The target is the exosporium leader peptide from Paenibacillaceae.

Target sequence: MTQLIDFRTSTNIVLANEGFPATTFPLGTPVAFGQVGLNVTPSDDNGGIRVLIKGEVGLFIFPDLEFDPVFQVDVVRGTTMNDPIISTTFVQYLAEIPGIQDITITAADFNVPPPQAGPLIYTIFATSVNVELGRPGPENFNASAYTG

Starting antibody Fv, numbered sequentially along each chain: VH: EVQLQESGPSLVKPSQTLSLTCSVTGDIITNRRWSWIRKFPGNKLEYMGYIKSDGLISYHPSLKSRISITRDTSKNQYYLQLNSVTTEDTATYYCASGSTAVWGAGTTVTVSS VL: DIVLTQSPATLSVTPGDSVSLSCRASQSIEWATHWYQQKSHESPRLLIKYTPLSISGIPSRFSGSGSGTDFTLSINSVETEDFGMYFCQQVAEPIKTFGGGTKLEIK

Structure prediction before any mutation:
């Protein structure tokens, strides 16, 4: 029988347009917008550890962009982009259509090695690949660990 | 890094066609939008129009009847033609990226008999 | 067309003074304003984009503010290299328009 081990949430920006337009996604630099630490130990493992991951990130397409924007969202097991990547999502937009866009993602991790010490960490990153984009929010991230 | 350089005649007679070339380095001409802007005596700036990555054009309404913006992808250049010029077209002409973030050095064109 | 009105036309200051340059739009452009500097014998240089957003390589003494129809470029402690022309630009529409400019000159 599937058992919930732990559920953690990370909310970075609750409301869209808070602080806009002063905060941006810079060109080409991954920005962590959510991180959770799940309380998972080797003794929890009963037939494998599975993790369900959900994220939401808002962005703003400025008028007068040179290029059609490309936006990337990565889910990592760990703390940095050098750790195992669980999911990568690319979205391309039209420069001629400025305004707010919202991205939701669902990702899963399976056969997850339980950490010997400390939390099982997942981090979500946004990268504005080819232009600077607005960062109006919202920004939400959560993960649930299961076994059985 | 993107660089732009205008070239063409510095003197054009009234009623003739003004033709300018913008040479682009540091990017492929089809990767972004490119524009022409002019600065009149007295420091007034006018955005004349642009050519998009797909080759479609847009012109300032006041110039639409006599302006043409074209490009040559093999030479990595784009061009301005302005027909039927008058002394009121005397200005410094700039090529620029479509966002106007990167500007050429500008070339001064005098329309005079 | 969106008309941008800059004031004053000329601003005479002593180095070290702090100044504000005004740009007013004929209709709301929310925050879609850029600011340019043009020194003598040079092409325009982008200083500030989308009202308050900084540009890499531009001194921090330059800042932008405003919204809707009223926009301001502020220069904190003017330096001798800052004298020249300043233009605001609206980027809310595909055919952009510029303000008439403010000349910043030494008193």
């Amino acid at each position: 029988m599937t058992q919930l081990i732990d559920f953690r949430t990370s909310t970075n920006i609750v409301l869209a347009n808070e602080g806009f337009p002063a905060t941006t996604f810079p060109l080409g630099t991954p920005v962590a917008f959510g991180q959770v630490g799940l309380n998972v130990t080797p003794s929890d493992d009963n037939g494998g550890i599975r993790v369900l991951i959900k994220g939401e990130v808002g962005l703003f397409i400025f008028p007068d962009l040179e290029f059609d924007p490309v936006f990337q969202v990565d889910v990592v097991r760990g703390t940095t982009m050098n750790d195992p990547i669980i999911s990568t999502t690319f979205v391309q937009y039209l420069a001629e259509i400025p305004g707010i866009q919202d991205i939701t993602i669902t990702a899963a991790d399976f056969n997850v090695p339980p950490p010997q010490a400390g939390p099982l960490i997942y981090t979500i990153f946004a990268t504005s690949v080819n232009v600077e984009l607005g960062r109006p929010g919202p920004e939400n991230f959560n993960a649930s660990a299961y076994t059985g | 890094e993107v660089q732009l350089q205008e070239s063409g005649p510095s003197l054009v007679k009234p009623s003739q066609t003004l033709s300018l070339t913008c040479s682009v380095t540091g990017d492929i001409i089809t990767n972004r939008r490119w524009s022409w802007i002019r600065k009149f005596p007295g420091n007034k700036l006018e955005y004349m129009g642009y050519i998009k990555s797909d080759g479609l054009i847009s012109y300032h309404p006041s110039l639409k009847s006599r302006i043409s913006i074209t490009r040559d992808t093999s030479k990595n250049q784009y061009y301005l033609q302005l027909n039927s010029v008058t002394t009121e077209d005397t200005a410094t002409y700039y090529c620029a990226s479509g966002s106007t973030a990167v500007w050429g050095a500008g070339t001064t064109v005098t329309v005079s008999s | 067309d969106i008309v941008l009105t800059q004031s004053p036309a000329t601003l005479s200051v002593t180095p070290g003074d702090s100044v504000s340059l005004s740009c007013r739009a004929s209709q709301s452009i929310e925050w879609a304003t850029h600011w340019y500097q043009q020194k003598s014998h040079e092409s325009p240089r982008l200083l500030i984009k989308y009202t308050p957003l900084s540009i890499s390589g531009i001194p921090s003494r330059f800042s932008g503010s405003g919204s809707g129809t009223d926009f301001t470029l502020s220069i904190n402690s003017v330096e001798t290299e800052d004298f020249g022309m300043y233009f605001c630009q609206q980027v809310a529409e595909p055919i952009k328009t510029f303000g008439g400019g403010t000349k910043l000159e030494i008193k």

Every structure and binding effect described here is a computational prediction, not a measurement.

Problem: Might the light A32G variant be expected to bind the target more poorly?

Solution: Yes, poorer binding is expected. Light A32, in CDR-L1, only grazes the target's P63, and glycine makes no lasting contact. Nearby, light W31 trades the target's F62 for P98, and light L53 lets go of the target's T24. The lost methyl group may help hold its neighbours in position. The starting design remains the running best.

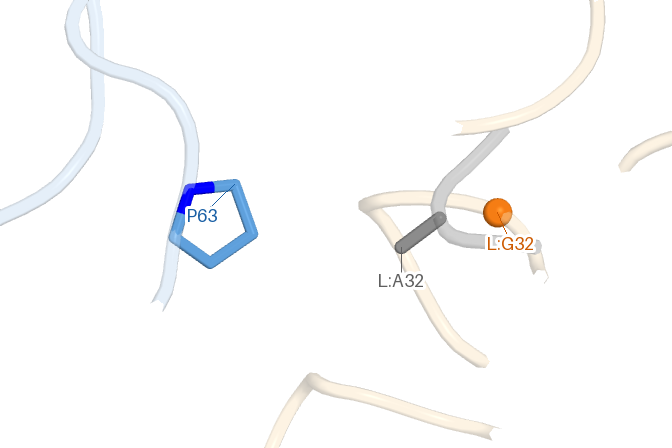
Light A32G beside the target's P63, with the old side chain in gray, the new one in orange and target residues in blue. Throughout, dashed lines are the polar contacts of just the one model drawn; the text counts only contacts that most of the models share.

Problem: What's the predicted effect of light L53V on binding?

Solution: Negative. Light L53, in CDR-L2, rests against the target's A22, T24 and F62. Valine gives these up and touches the target's F20 instead. Both side chains are hydrophobic, but valine is shorter and branches closer to the backbone, so it probably cannot fill the same space. Leucine stays.

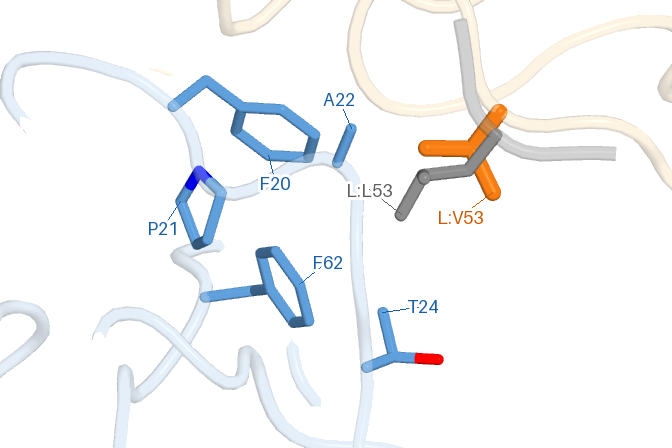
Light L53V with the target's F20, P21, A22, T24 and F62.

Problem: What's the verdict on heavy S99H: a help, a hindrance, or neither?

Solution: A major hindrance to predicted binding. Heavy S99, in CDR-H3, nestles against the target's E66 and hydrogen bonds to it through both backbone and side chain. With histidine, no reliable bound structure emerges, so there are no new contacts to inspect. A small hydroxyl is a good partner for a carboxylate, and an imidazole ring may be too bulky to stand in for it. The swap is dropped.

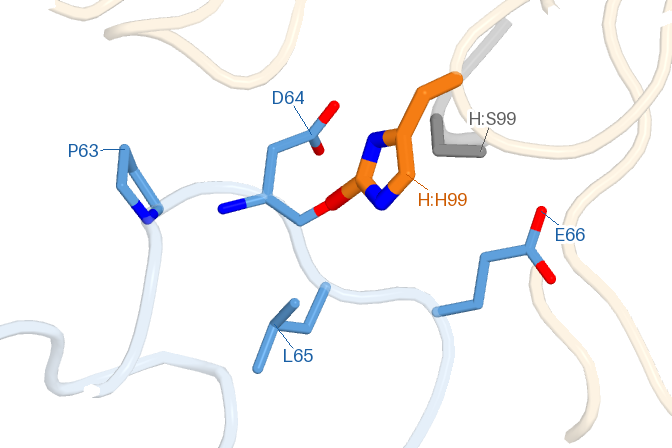
Heavy S99H with the target's P63, D64, L65 and E66.

Problem: Might light Y50F be expected to weaken binding?

Solution: Yes, and by a lot. Light Y50, in CDR-L2, lies against the target's F62 and P63 and hydrogen bonds to the backbone of P63. Phenylalanine keeps the ring and removes only the hydroxyl, yet the model can no longer place the antibody with confidence. That suggests the hydroxyl helps fix the ring against this loop. Tyrosine stays.

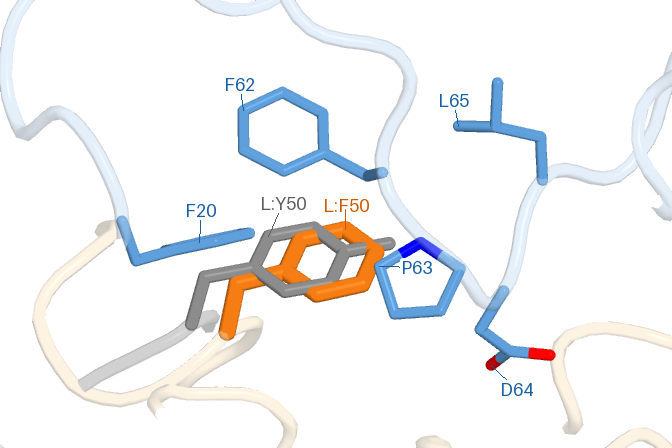
Light Y50F with the target's F20, F62, P63, D64 and L65.

Problem: How is light Y50S predicted to affect binding?

Solution: Negatively. Serine offers a hydroxyl without the ring, and again the bound arrangement is uncertain. It is probably too short either to cover the target's F62 and P63 or to reach the backbone as tyrosine does. With no trustworthy structure, it is unclear why this costs less than phenylalanine. The running best is unchanged.

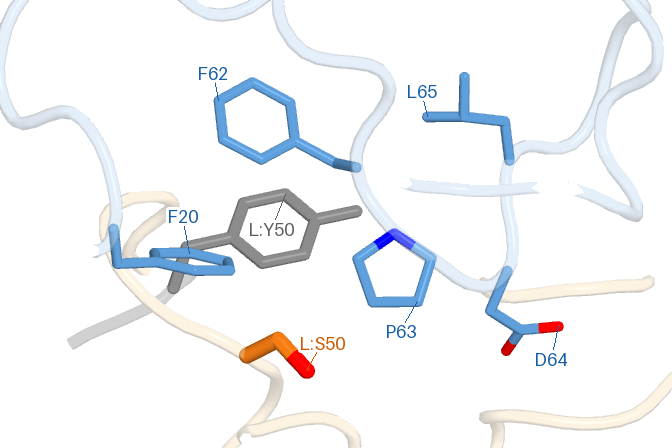
Light Y50S with the target's F20, F62, P63, D64 and L65.

Problem: Is heavy S99R predicted to be a help, a hindrance, or neither?

Solution: A severe hindrance. Arginine could in principle form a salt bridge with the target's E66, but serine's close hydrogen bonding gives way to a complex too uncertain to read. As with histidine, the likely trouble is size, which a complementary charge does not appear to offset. Serine is kept.

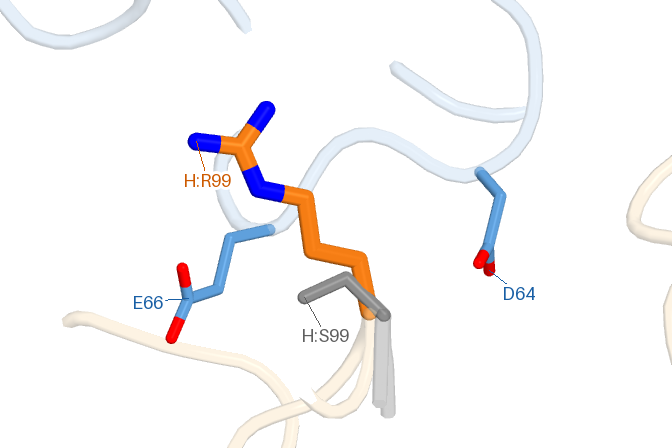
Heavy S99R with the target's D64 and E66.

Problem: Might the light Y50V variant be expected to bind more poorly?

Solution: Yes, weaker binding is predicted. Valine keeps contact with the target's F62 and P63 and adds F20, but cannot supply tyrosine's hydrogen bond to the P63 backbone. Elsewhere, heavy G98 gains a backbone hydrogen bond to the target's E66, light H34 bonds to D64, and light V91 meets P63, while light L53 loses T24. These gains evidently fall short. Taken together, the swaps here suggest that this position wants ring and hydroxyl in one side chain, and tyrosine stays.

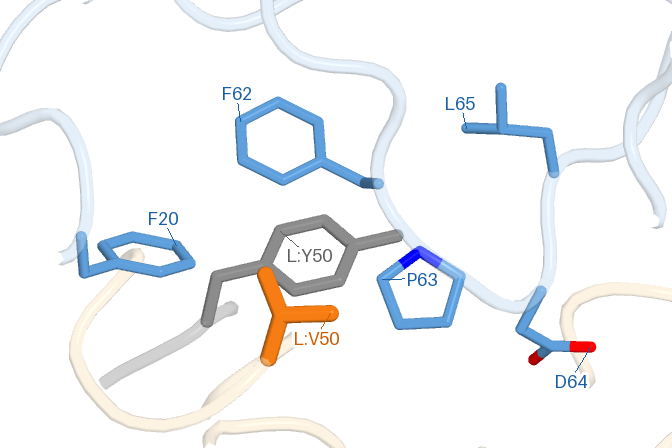
Light Y50V with the target's F20, F62, P63, D64 and L65.

Problem: What's the expected effect of heavy G98D on binding?

Solution: Neutral. Heavy G98, in CDR-H3, only brushes the target's D64 and E66, and aspartate holds no stable contact, which may spare it repulsion from those acids. Heavy R33 picks up packing and a backbone hydrogen bond with the target's E66. Meanwhile, heavy R32 loses the target's F67, heavy K52 loses its salt bridge to E96, and heavy S97 loses its hydrogen bond to E66. The changes seem to cancel, and the swap is not carried forward.

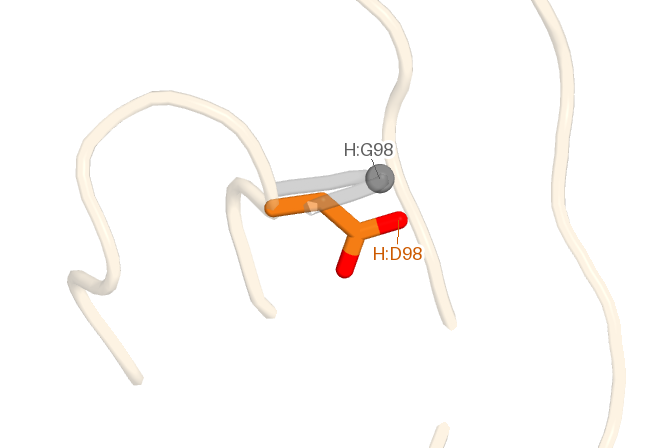
Heavy G98D, with the old binder laid onto the new pose and no target residue close enough to be drawn.

Problem: And the verdict on heavy S97T: help, hindrance, or neither?

Solution: A help, with better binding predicted. Heavy S97, in CDR-H3, hydrogen bonds to the target's E66, whereas threonine hardly reaches it. Heavy S99 also stops packing against E66, though it keeps its hydrogen bonds. The contacts do not explain the gain; perhaps threonine's branched side chain steadies the loop. This variant becomes the running best, and the next swap is made on top of it.

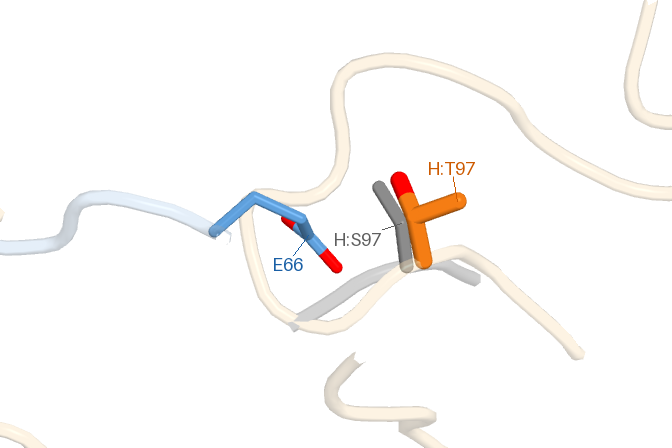
Heavy S97T with the target's E66.

Problem: With heavy T97 in place, might heavy S99R be expected to weaken binding?

Solution: Yes, much poorer binding is expected. This time the contacts can be read. Arginine keeps the backbone hydrogen bond to the target's E66 and leans against that residue, but serine's side-chain hydrogen bond is gone and no salt bridge replaces it. Heavy R32 also loses its packing with E66. This supports the idea that the position needs a short donor right beside the carboxylate. Serine stays.

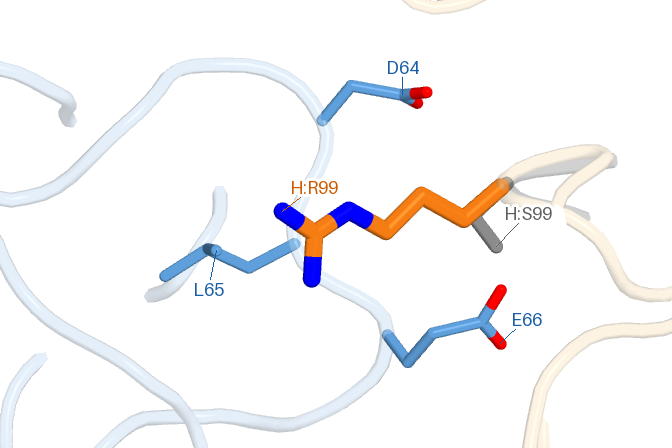
Heavy S99R with the target's D64, L65 and E66.

Problem: What's the predicted effect of light K96R?

Solution: Negative. Light K96, in CDR-L3, lies against the target's D64 and forms a salt bridge with it. Arginine does the same, and heavy S99 even regains its packing with the target's E66. The contacts leave the decline unexplained, though the broad guanidinium group may fit less comfortably than lysine's compact amine. Lysine is kept.

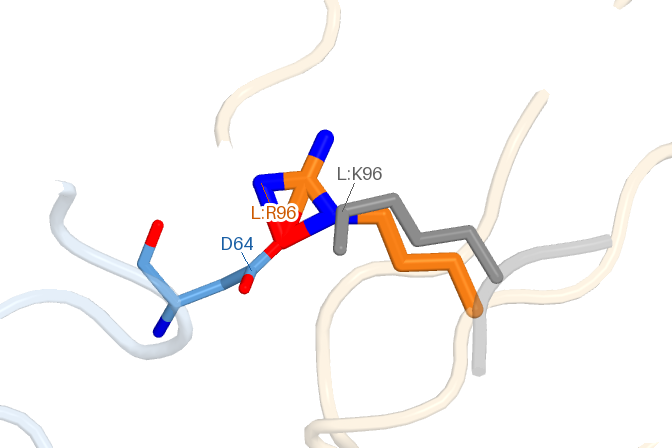
Light K96R with the target's D64.

Problem: Should light V91N help binding, hinder it, or do neither?

Solution: It is predicted to hinder it. Light V91, in CDR-L3, sits snugly against the target's D64, while asparagine only skims P63 and D64. Heavy T97 gains a hydrogen bond to the target's E66 and heavy S99 packs against it again, without rescuing the variant. A polar amide might seem suited to an aspartate, but valine's shape appears to matter more. The swap is set aside.

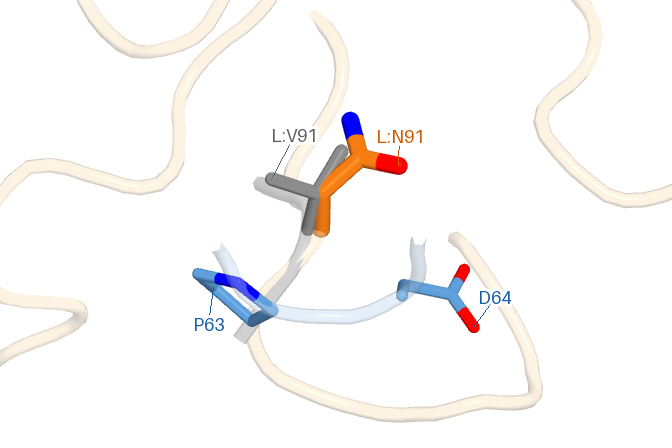
Light V91N with the target's P63 and D64.

Problem: Might the light V91F variant be expected to bind more poorly?

Solution: Yes, far more poorly in the prediction. Phenylalanine keeps valine's contact with the target's D64 and extends to P63, and heavy T97 and S99 make the same gains at E66 as with asparagine. However, heavy R33, in CDR-H1, switches its salt bridge from the target's D64 to E96, and light L53 loses the target's T24. The ring probably crowds the space around D64, so extra hydrophobic surface comes at the expense of fit. Valine stays.

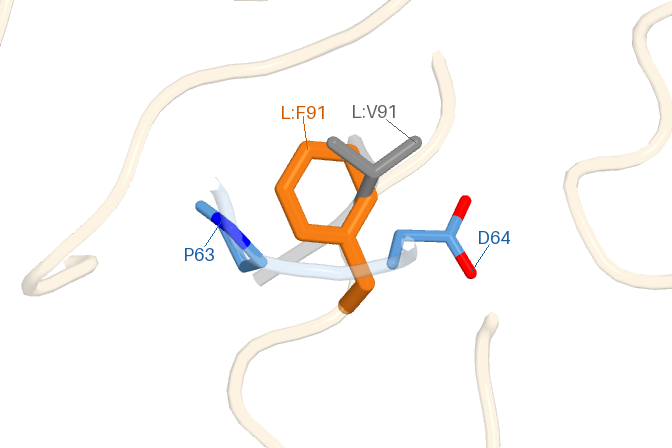
Light V91F with the target's P63 and D64.

Problem: What's the computed effect of heavy G98L on binding?

Solution: Negative. In the running best, heavy G98 makes a backbone hydrogen bond to the target's E66. Leucine loses it and presses against the target's D64, which in turn loses both light V91 and its salt bridge with heavy R33. Heavy R33 pairs with the target's D68 and E96 instead, and heavy T97 settles against E66. Since aspartate was tolerated here in the starting design, the likely problem is not having a side chain but having one that intrudes on D64's partners. Glycine is kept.

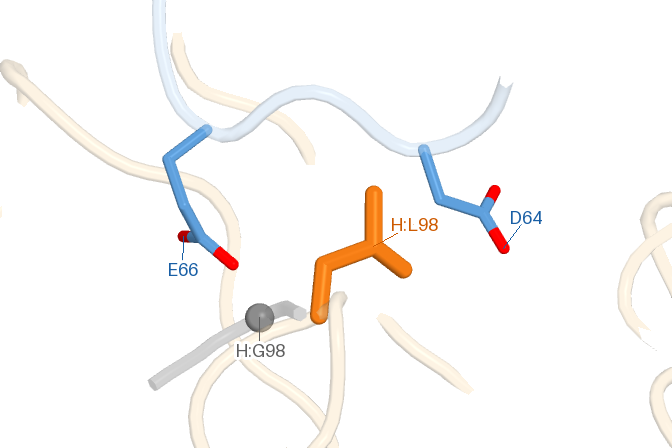
Heavy G98L with the target's D64 and E66.

Problem: What's the verdict on light W31G: a help, a hindrance, or neither?

Solution: A help to predicted binding. In the running best, light W31, in CDR-L1, lies against the target's G19 and F20. Glycine scarcely meets F20, but light E30 and A32 now close against it, and light P52 gains contact with the target's A22. Removing the bulky indole plausibly lets the surrounding residues settle nearer the target. This variant becomes the running best.

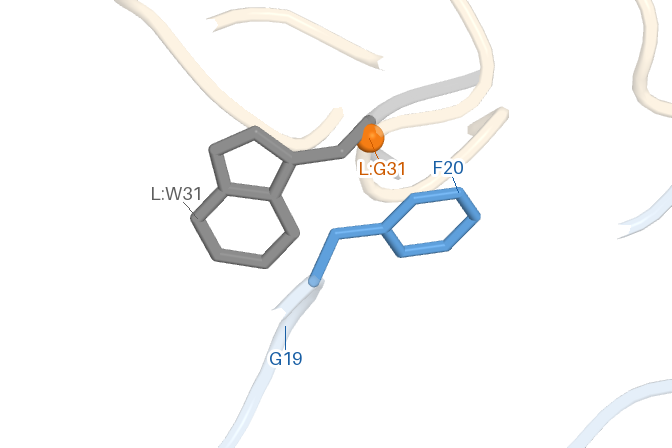
Light W31G with the target's G19 and F20.

The best design overall carries heavy S97T/light W31G. It is predicted to bind far better than the starting design, although confidence in its modelled interface is only moderate.

Final sequences: VH: EVQLQESGPSLVKPSQTLSLTCSVTGDIITNRRWSWIRKFPGNKLEYMGYIKSDGLISYHPSLKSRISITRDTSKNQYYLQLNSVTTEDTATYYCATGSTAVWGAGTTVTVSS VL: DIVLTQSPATLSVTPGDSVSLSCRASQSIEGATHWYQQKSHESPRLLIKYTPLSISGIPSRFSGSGSGTDFTLSINSVETEDFGMYFCQQVAEPIKTFGGGTKLEIK

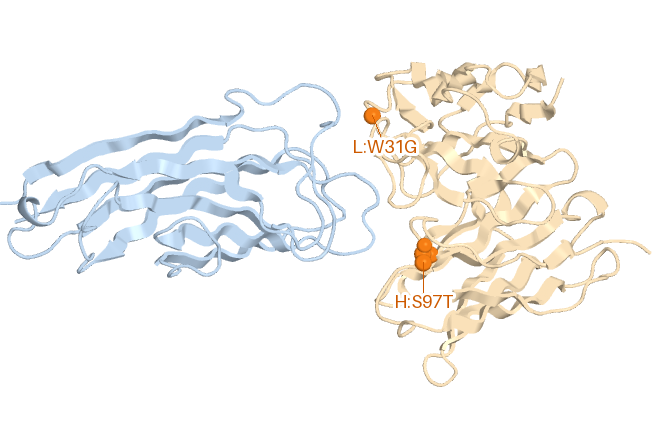
The whole final complex, with the target in pale blue, the binder in pale orange and the side chains that differ from the start as orange spheres.

What does this target want from a binder? The predictions favor close-fitting polar partners for its acidic loop residues. The target's D64 takes salt bridges from heavy R33 and light K96, where lysine beats arginine, with compact light V91 alongside. Its E66 takes hydrogen bonds from a small serine at heavy 99, with heavy R32 resting against E66 and F67. Heavy K52 and light K49 pair with the target's E96 and E132, though neither was swapped.

For the hydrophobic patch formed by the target's F20, A22, F62 and P63, the predictions favor tyrosine at light 50, which combines packing with a hydrogen bond to the target's backbone, along with leucine at light 53 and alanine at light 32. They also prefer glycine to tryptophan at light 31 and threonine to serine at heavy 97, even though both touch the target less. They argue against large side chains at heavy 99, trimming light Y50, L53 or A32, a polar amide at light 91, and bulk at light 91 or heavy 98 that pulls heavy R33 away from the target's D64.